The site considered here, on a nuclear transport factor 2 family protein from Actinomycetes, posed a problem of mixed chemistry. Its strands carried nonpolar and aromatic side chains, while the adjoining loops and helices were rich in aspartate, glutamate and arginine. A binder had to cover the nonpolar surface without stranding those charges. All structures and binding effects described here came from prediction rather than measurement.

Target sequence: MYDELELKAVALEYTRCINAGDLDGLLALFAENVRFEDPVGSRPIHGKAAVRERLADAVRGRVHETPGQIVAAHDGRHIAIPVTILIDDPEDPGGRRMKINIVSVCRFDRTRRIDDVRAFWGRTDVSFVETSTPEPAKETS

Starting binder, a 64-residue miniprotein: MDPFQSALVFFFIPNPKLRKKFLKLFRKYKKEKGLTDEEAFDELGLKNYQLTEKELEEIFEKKE

Predicted starting complex, target first:
Amino acid sequence: MYDELELKAVALEYTRCINAGDLDGLLALFAENVRFEDPVGSRPIHGKAAVRERLADAVRGRVHETPGQIVAAHDGRHIAIPVTILIDDPEDPGGRRMKINIVSVCRFDRTRRIDDVRAFWGRTDVSFVETSTPEPAKETS
Amino acid sequence: MDPFQSALVFFFIPNPKLRKKFLKLFRKYKKEKGLTDEEAFDELGLKNYQLTEKELEEIFEKKE
């Protein structure tokens, strides 16, 4: 049986790694045979190599994840992670951002590696937000 | 595009080169055929969330 706090710590490490763009740290958290369905209802991807490519693409999109309260199942195998992500609009990179409200359910294998991810979000969970544009520096001599 | 359609472009077309190709065709189809966003999405295959990268490549090549 896995300690619930240890499973929550993995979710926090995932958040730290994705926000830092630490792909090596991210992939260390996954099982070799991970199944990754994002959003639920789409064709899932399989294996660490495919997940690495997907997460690298998110990093290139300047993803930022803000987790809410992580909950752990009593079964010692699952957590549910409410998360809000910001990521670049592919139609206007560097401009407005997509904000997505997600609940991810992660399953762990016997070695506490993530072997299944199901990210729940739909049409009503996505909005645009404008990025703050830094004020241009005034030229002073 | 609305925010969900933008998210579909990112999440259902994970190849950056294919995403650029989709956006180019999407703008072309809307301008030349007078399509709505939804109609252009249907024409280019993103109404069906189960298409593979290869299937999207084939659709996009036929629509060029």

Step 1 put threonine in place of the binder's Phe11, lysine in place of Arg19 and phenylalanine in place of Gln50. Phe11, in the first helix, had rested against the target's Arg54, Ile100 and Trp121, while Arg19 paired with target Asp57 and Gln50 hydrogen-bonded to the backbone of target Gly41. With these included, the binder was predicted to fall far below the starting design. No reliable complex emerged, perhaps because both nonpolar and polar anchors were disturbed.

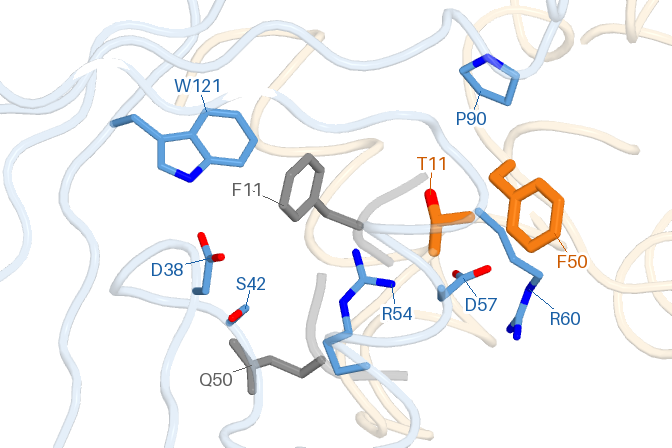
Thr11 and Phe50 overlaid on the earlier pose near target Ser42, Arg54 and Trp121, with old side chains gray, new ones orange and target residues blue. These views use one predicted model apiece and draw its polar contacts as dashes; the text follows the consensus of the predictions, so the two can differ.

Step 2 tried alanine in place of Pro3, arginine in place of Ala7 and asparagine in place of Pro16. Pro3 had lain along target Val126 to Phe128, and Ala7 against target Trp121 and Val126; Pro16 had no regular partner. Calculations indicated that the set strongly disfavored binding. The pose was uncertain, but arginine was plausibly too large for alanine's nonpolar niche.

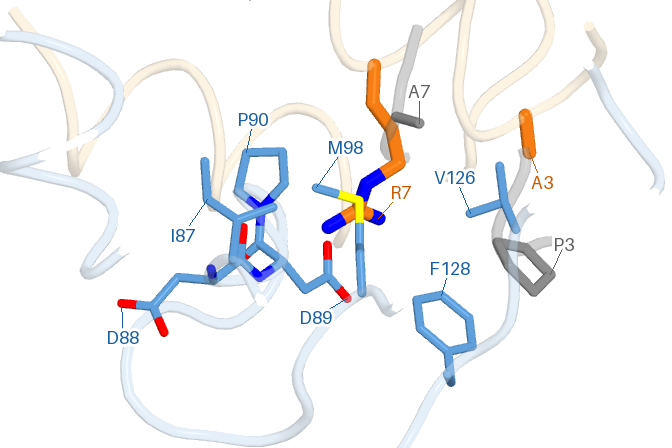
Ala3 and Arg7 overlaid on the earlier pose near target Met98, Val126 and Phe128.

Step 3 placed serine in place of Phe4, which had covered target Trp121 to Arg123, and glycine in place of both Ala7 and Arg19. The expected effect on affinity was severely detrimental. No dependable placement was found; lost surface and a looser helix might both have contributed.

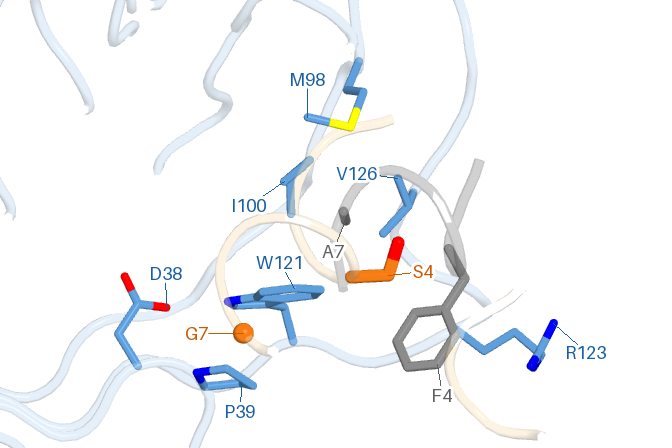
Ser4 and Gly7 overlaid on the earlier pose near target Trp121, Arg123 and Val126.

Step 4 introduced valine in place of Pro3, glycine in place of Ser6 and isoleucine in place of Leu51. Ser6 had hydrogen-bonded to target Asp89 and touched target Met98 and Phe128; Leu51 had no lasting contact. This mutant was predicted to bind far less avidly. It lacked a convincing pose, possibly because valine and glycine both suit helices poorly.

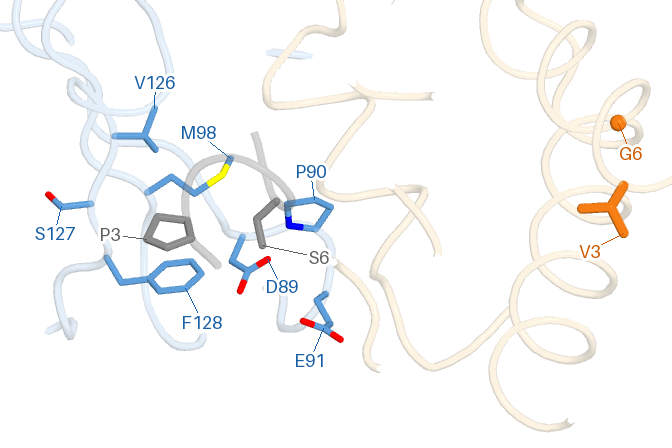
Val3 and Gly6 overlaid on the earlier pose near target Asp89, Val126 and Phe128.

Step 5 used lysine in place of both Ala7 and Phe10, and histidine in place of Pro16. Phe10 had nestled among the target's Asp57, Ala58, Ile87, Pro90 and Met98. Modelled binding was greatly diminished. The complex was ill defined, probably reflecting the cost of burying charges on this helix face.

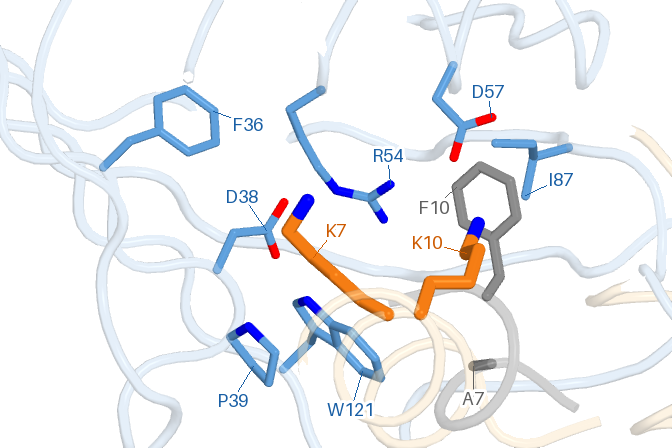
Lys7 and Lys10 overlaid on the earlier pose near target Asp57, Ile87 and Trp121.

Step 6 put leucine in place of Phe11, methionine in place of Leu23 and proline in place of Phe26. In the binder's second helix, Leu23 had touched target Glu91, which Phe26 only grazed. So substituted, the binder was expected to underperform badly. No trustworthy pose resulted; proline could have broken that helix, and leucine offered less surface than phenylalanine.

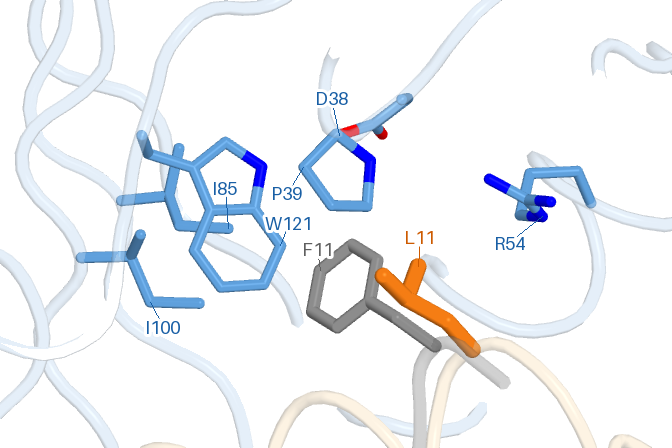
Leucine in place of Phe11, near target Arg54, Ile100 and Trp121.

Step 7 combined lysine in place of Ser6, beside target Asp89, with tryptophan in place of Phe11, beside target Ile100. Calculations indicated that the pair disfavored binding. Without a credible pose, contacts could not explain why.

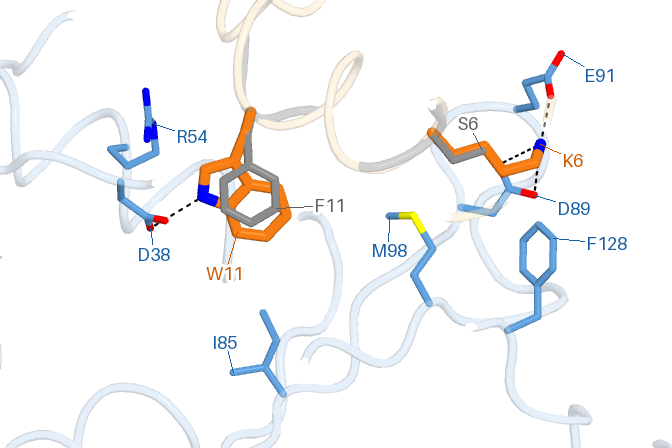
Trp11 and Lys6 with target Asp38, Ile85, Asp89 and Glu91.

Step 8 paired tryptophan in place of Phe11 with phenylalanine in place of Leu23, the neighbor of target Glu91. The predicted effect on affinity was beneficial, and this became the best design so far. Trp11 kept contact with target Ile100 and Trp121 and hydrogen-bonded to target Asp38, while Phe23 reached target Pro90 as well as Glu91. An indole offers both a broad nonpolar face and a hydrogen-bond donor, which likely suited this mixed pocket. Given step 7, however, tryptophan alone could not be credited.

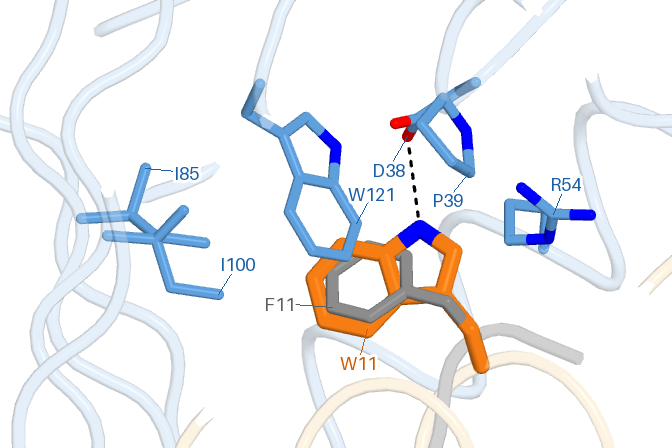
Tryptophan in place of Phe11, near target Asp38, Ile100 and Trp121.

Step 9 tried methionine in place of Pro3, tyrosine in place of Phe10 and histidine in place of Gln50. Pro3 still lay by target Phe128, Phe10 now also touched target Gly61, and Gln50 bonded to the backbone of target Gly41 and Arg43. The mutant was expected to bind much less avidly than the best design so far. Its placement was unresolved; tyrosine's hydroxyl may have lacked room or a partner.

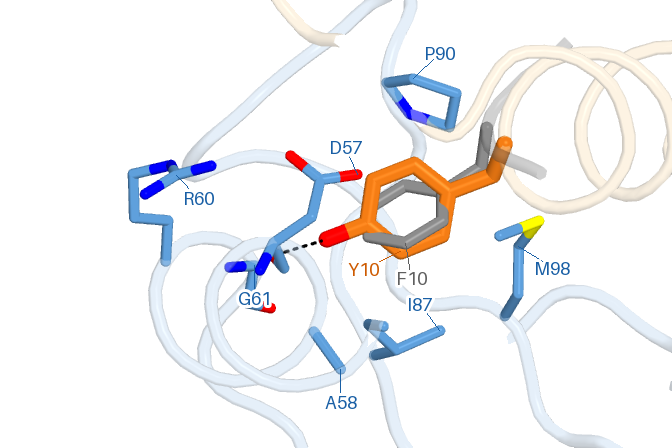
Tyrosine in place of Phe10, near target Ala58, Gly61 and Ile87.

Step 10 placed lysine in place of both Ser6, then touching target Phe128, and Arg27, which formed a salt bridge with target Glu91. Computed binding was diminished. Lys27 kept that bridge, and Lys6 paired with target Asp89 and Glu91 but approached the like charge of target Arg96. Binder Phe10 also lost target Met98. These costs may have offset the new bridges.

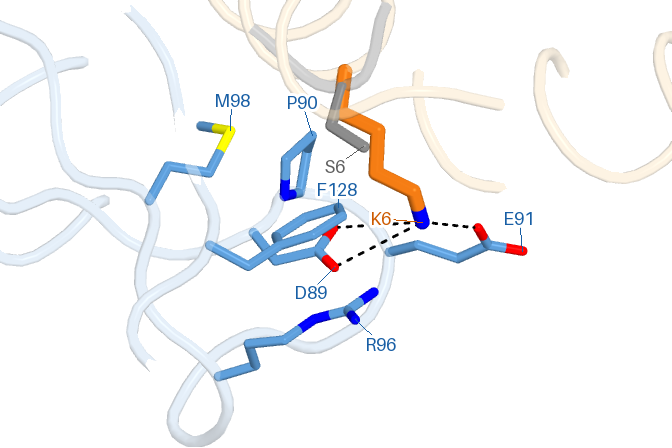
Lysine in place of Ser6, near target Asp89, Glu91 and Arg96.

Step 11 introduced alanine in place of Pro3, glycine in place of Asn15 and arginine in place of Tyr49. Pro3 had lain by target Val126 to Phe128; in the loops, Asn15 had no settled partner and Tyr49 touched target Pro39 and Ser42. With these included, the binder was predicted to outbind the best design so far, and replaced it. Ala3 preserved proline's contacts, suggesting it had not been the main problem in step 2. Gly15 made a backbone hydrogen bond to target Asp57, perhaps helped by glycine's flexibility, and binder Arg19 regained its bridge to that aspartate. Arg49 lay against target Arg43 despite their like charges.

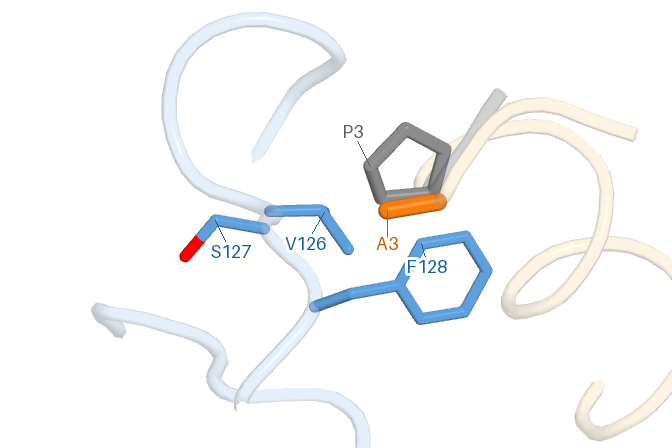
Alanine in place of Pro3, beside target Val126, Ser127 and Phe128.

Step 12 used histidine in place of Phe4, glutamate in place of Pro14 and tyrosine in place of Arg49. These had respectively covered target Trp121 to Arg123, brushed target Asp57 and adjoined target Arg43. Calculations indicated that the set strongly disfavored binding. His4 hydrogen-bonded to Arg123 but abandoned Trp121 and Gly122, Glu14 came near the target's acidic Glu53 and Asp57, and Tyr49 returned to target Ser42. Lost aromatic packing and charge repulsion were both plausible causes.

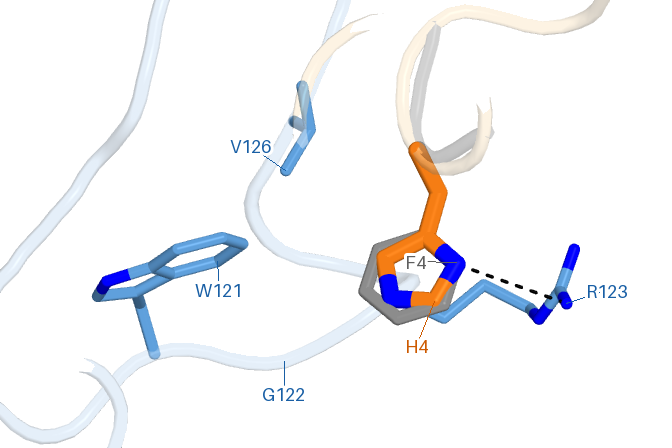
Histidine in place of Phe4, near target Trp121, Gly122 and Arg123.

Step 13 put glutamine in place of Trp11, valine in place of Pro14 and tryptophan in place of Arg19. Trp11 had spanned target Asp38, Ile85, Ile100 and Trp121; the other two faced target Asp57. The expected effect on affinity was heavily detrimental. No firm pose remained, consistent with removing a large anchor and a salt bridge together.

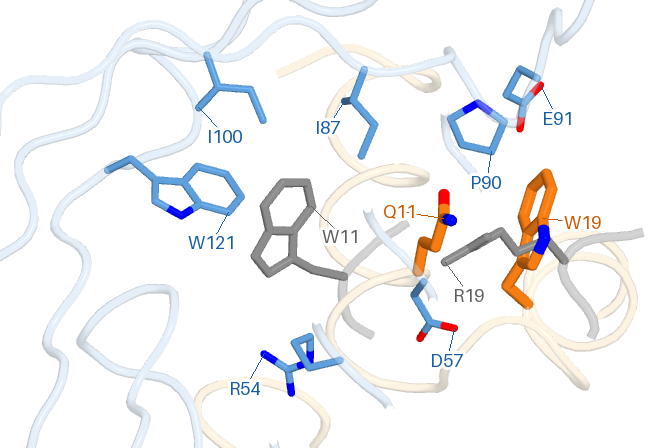
Gln11 and Trp19 with target Asp57, Pro90, Ile100 and Trp121.

Step 14 repeated lysine in place of Ser6 and of Arg27 on the updated binder, where serine touched target Pro90 and Phe128 and arginine paired with target Glu91. The mutant was predicted to bind about as well as the best design so far, and was not kept. The charge pairings matched step 10, but Lys6 also touched Pro90, and binder Trp11 reached target Ile87. The pair's effect apparently depended on its background.

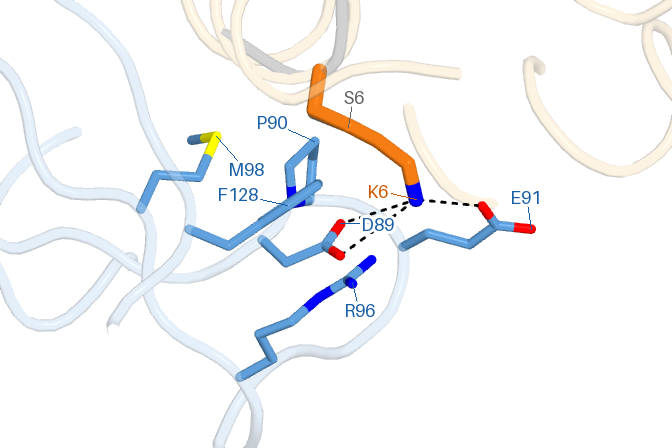
Lysine in place of Ser6, near target Asp89, Pro90, Glu91 and Arg96.

Step 15 combined leucine in place of Gln5, lysine in place of Ser6 and isoleucine in place of Pro16. Gln5 had no consistent contact, Ser6 touched target Pro90 and Phe128, and Pro16 skimmed target Asp57 and Arg60. Predicted binding was enhanced, giving a new best design so far. Lys6 again bridged to target Asp89 and Glu91, Leu5 grazed target Arg123, Ile16 met target Pro93, and binder Leu8 gained target Trp121. Since Lys6 had brought no gain in earlier combinations, the added nonpolar contact may have mattered more.

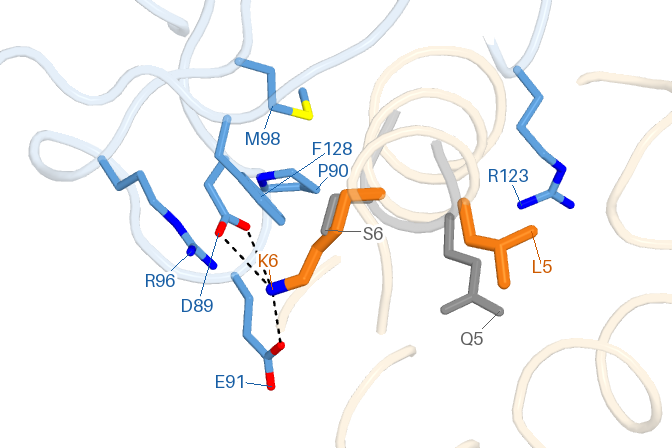
Lys6 and Leu5 with target Asp89, Glu91, Arg123 and Phe128.

Step 16 tried lysine in place of both Leu25, which had no regular target contact, and Arg27, the partner of target Glu91. With these included, the binder was expected to track the best design so far closely, and they were not adopted. Lys25 stayed clear of the target and Lys27 preserved the bridge, so either cation seemed adequate at position 27.

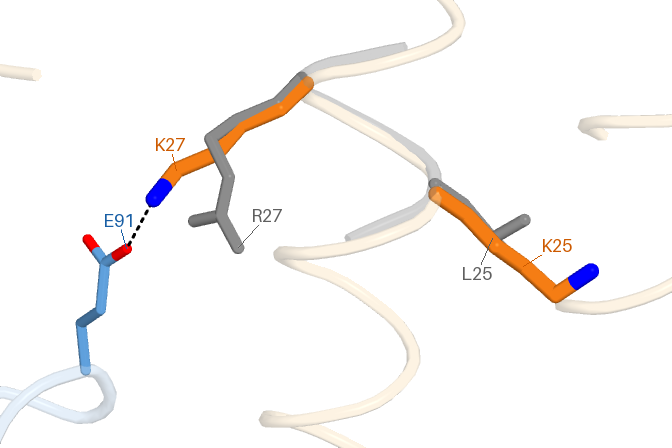
Lys27 and Lys25 shown with target Glu91.

The overall best was the design from step 15, which also carried the substitutions of steps 8 and 11. It was predicted to bind far better than the start, with a confidently modelled interface.

Final binder: MDAFLKALVFWFIPGIKLRKKFFKLFRKYKKEKGLTDEEAFDELGLKNRQLTEKELEEIFEKKE

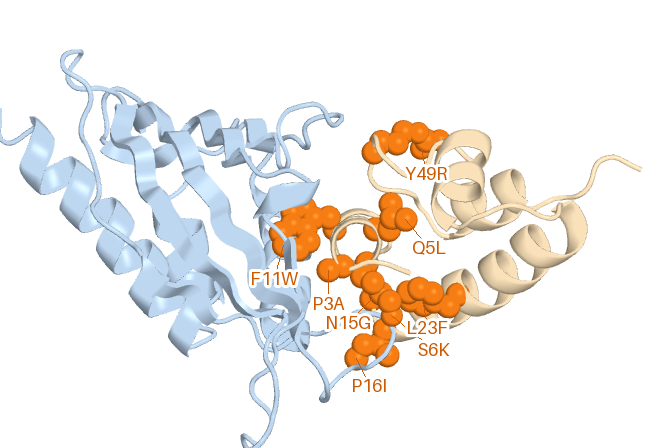
The final complex, with the target pale blue, the binder pale orange and side chains that differ from the start as orange spheres.

The predictions favored an aromatic face on the binder's first helix: Phe4 over target Trp121, Phe10 between target Ala58 and Ile87, and Trp11 against target Ile100 while bonding to target Asp38. Small residues suited positions 3 and 7. Around this core, they favored binder Ile16 and Phe23 against target Pro93 and Pro90, Gly15 and Arg19 at target Asp57, and a cation at position 27 facing target Glu91. Lys6 was useful only in some company, a reminder that extra salt bridges need not raise predicted affinity. They disfavored combinations that shrank the aromatic anchors or made them polar, put charge at position 7 or 10, or introduced glycine or proline within a helix. Because substitutions always came in groups, these preferences remained inferences.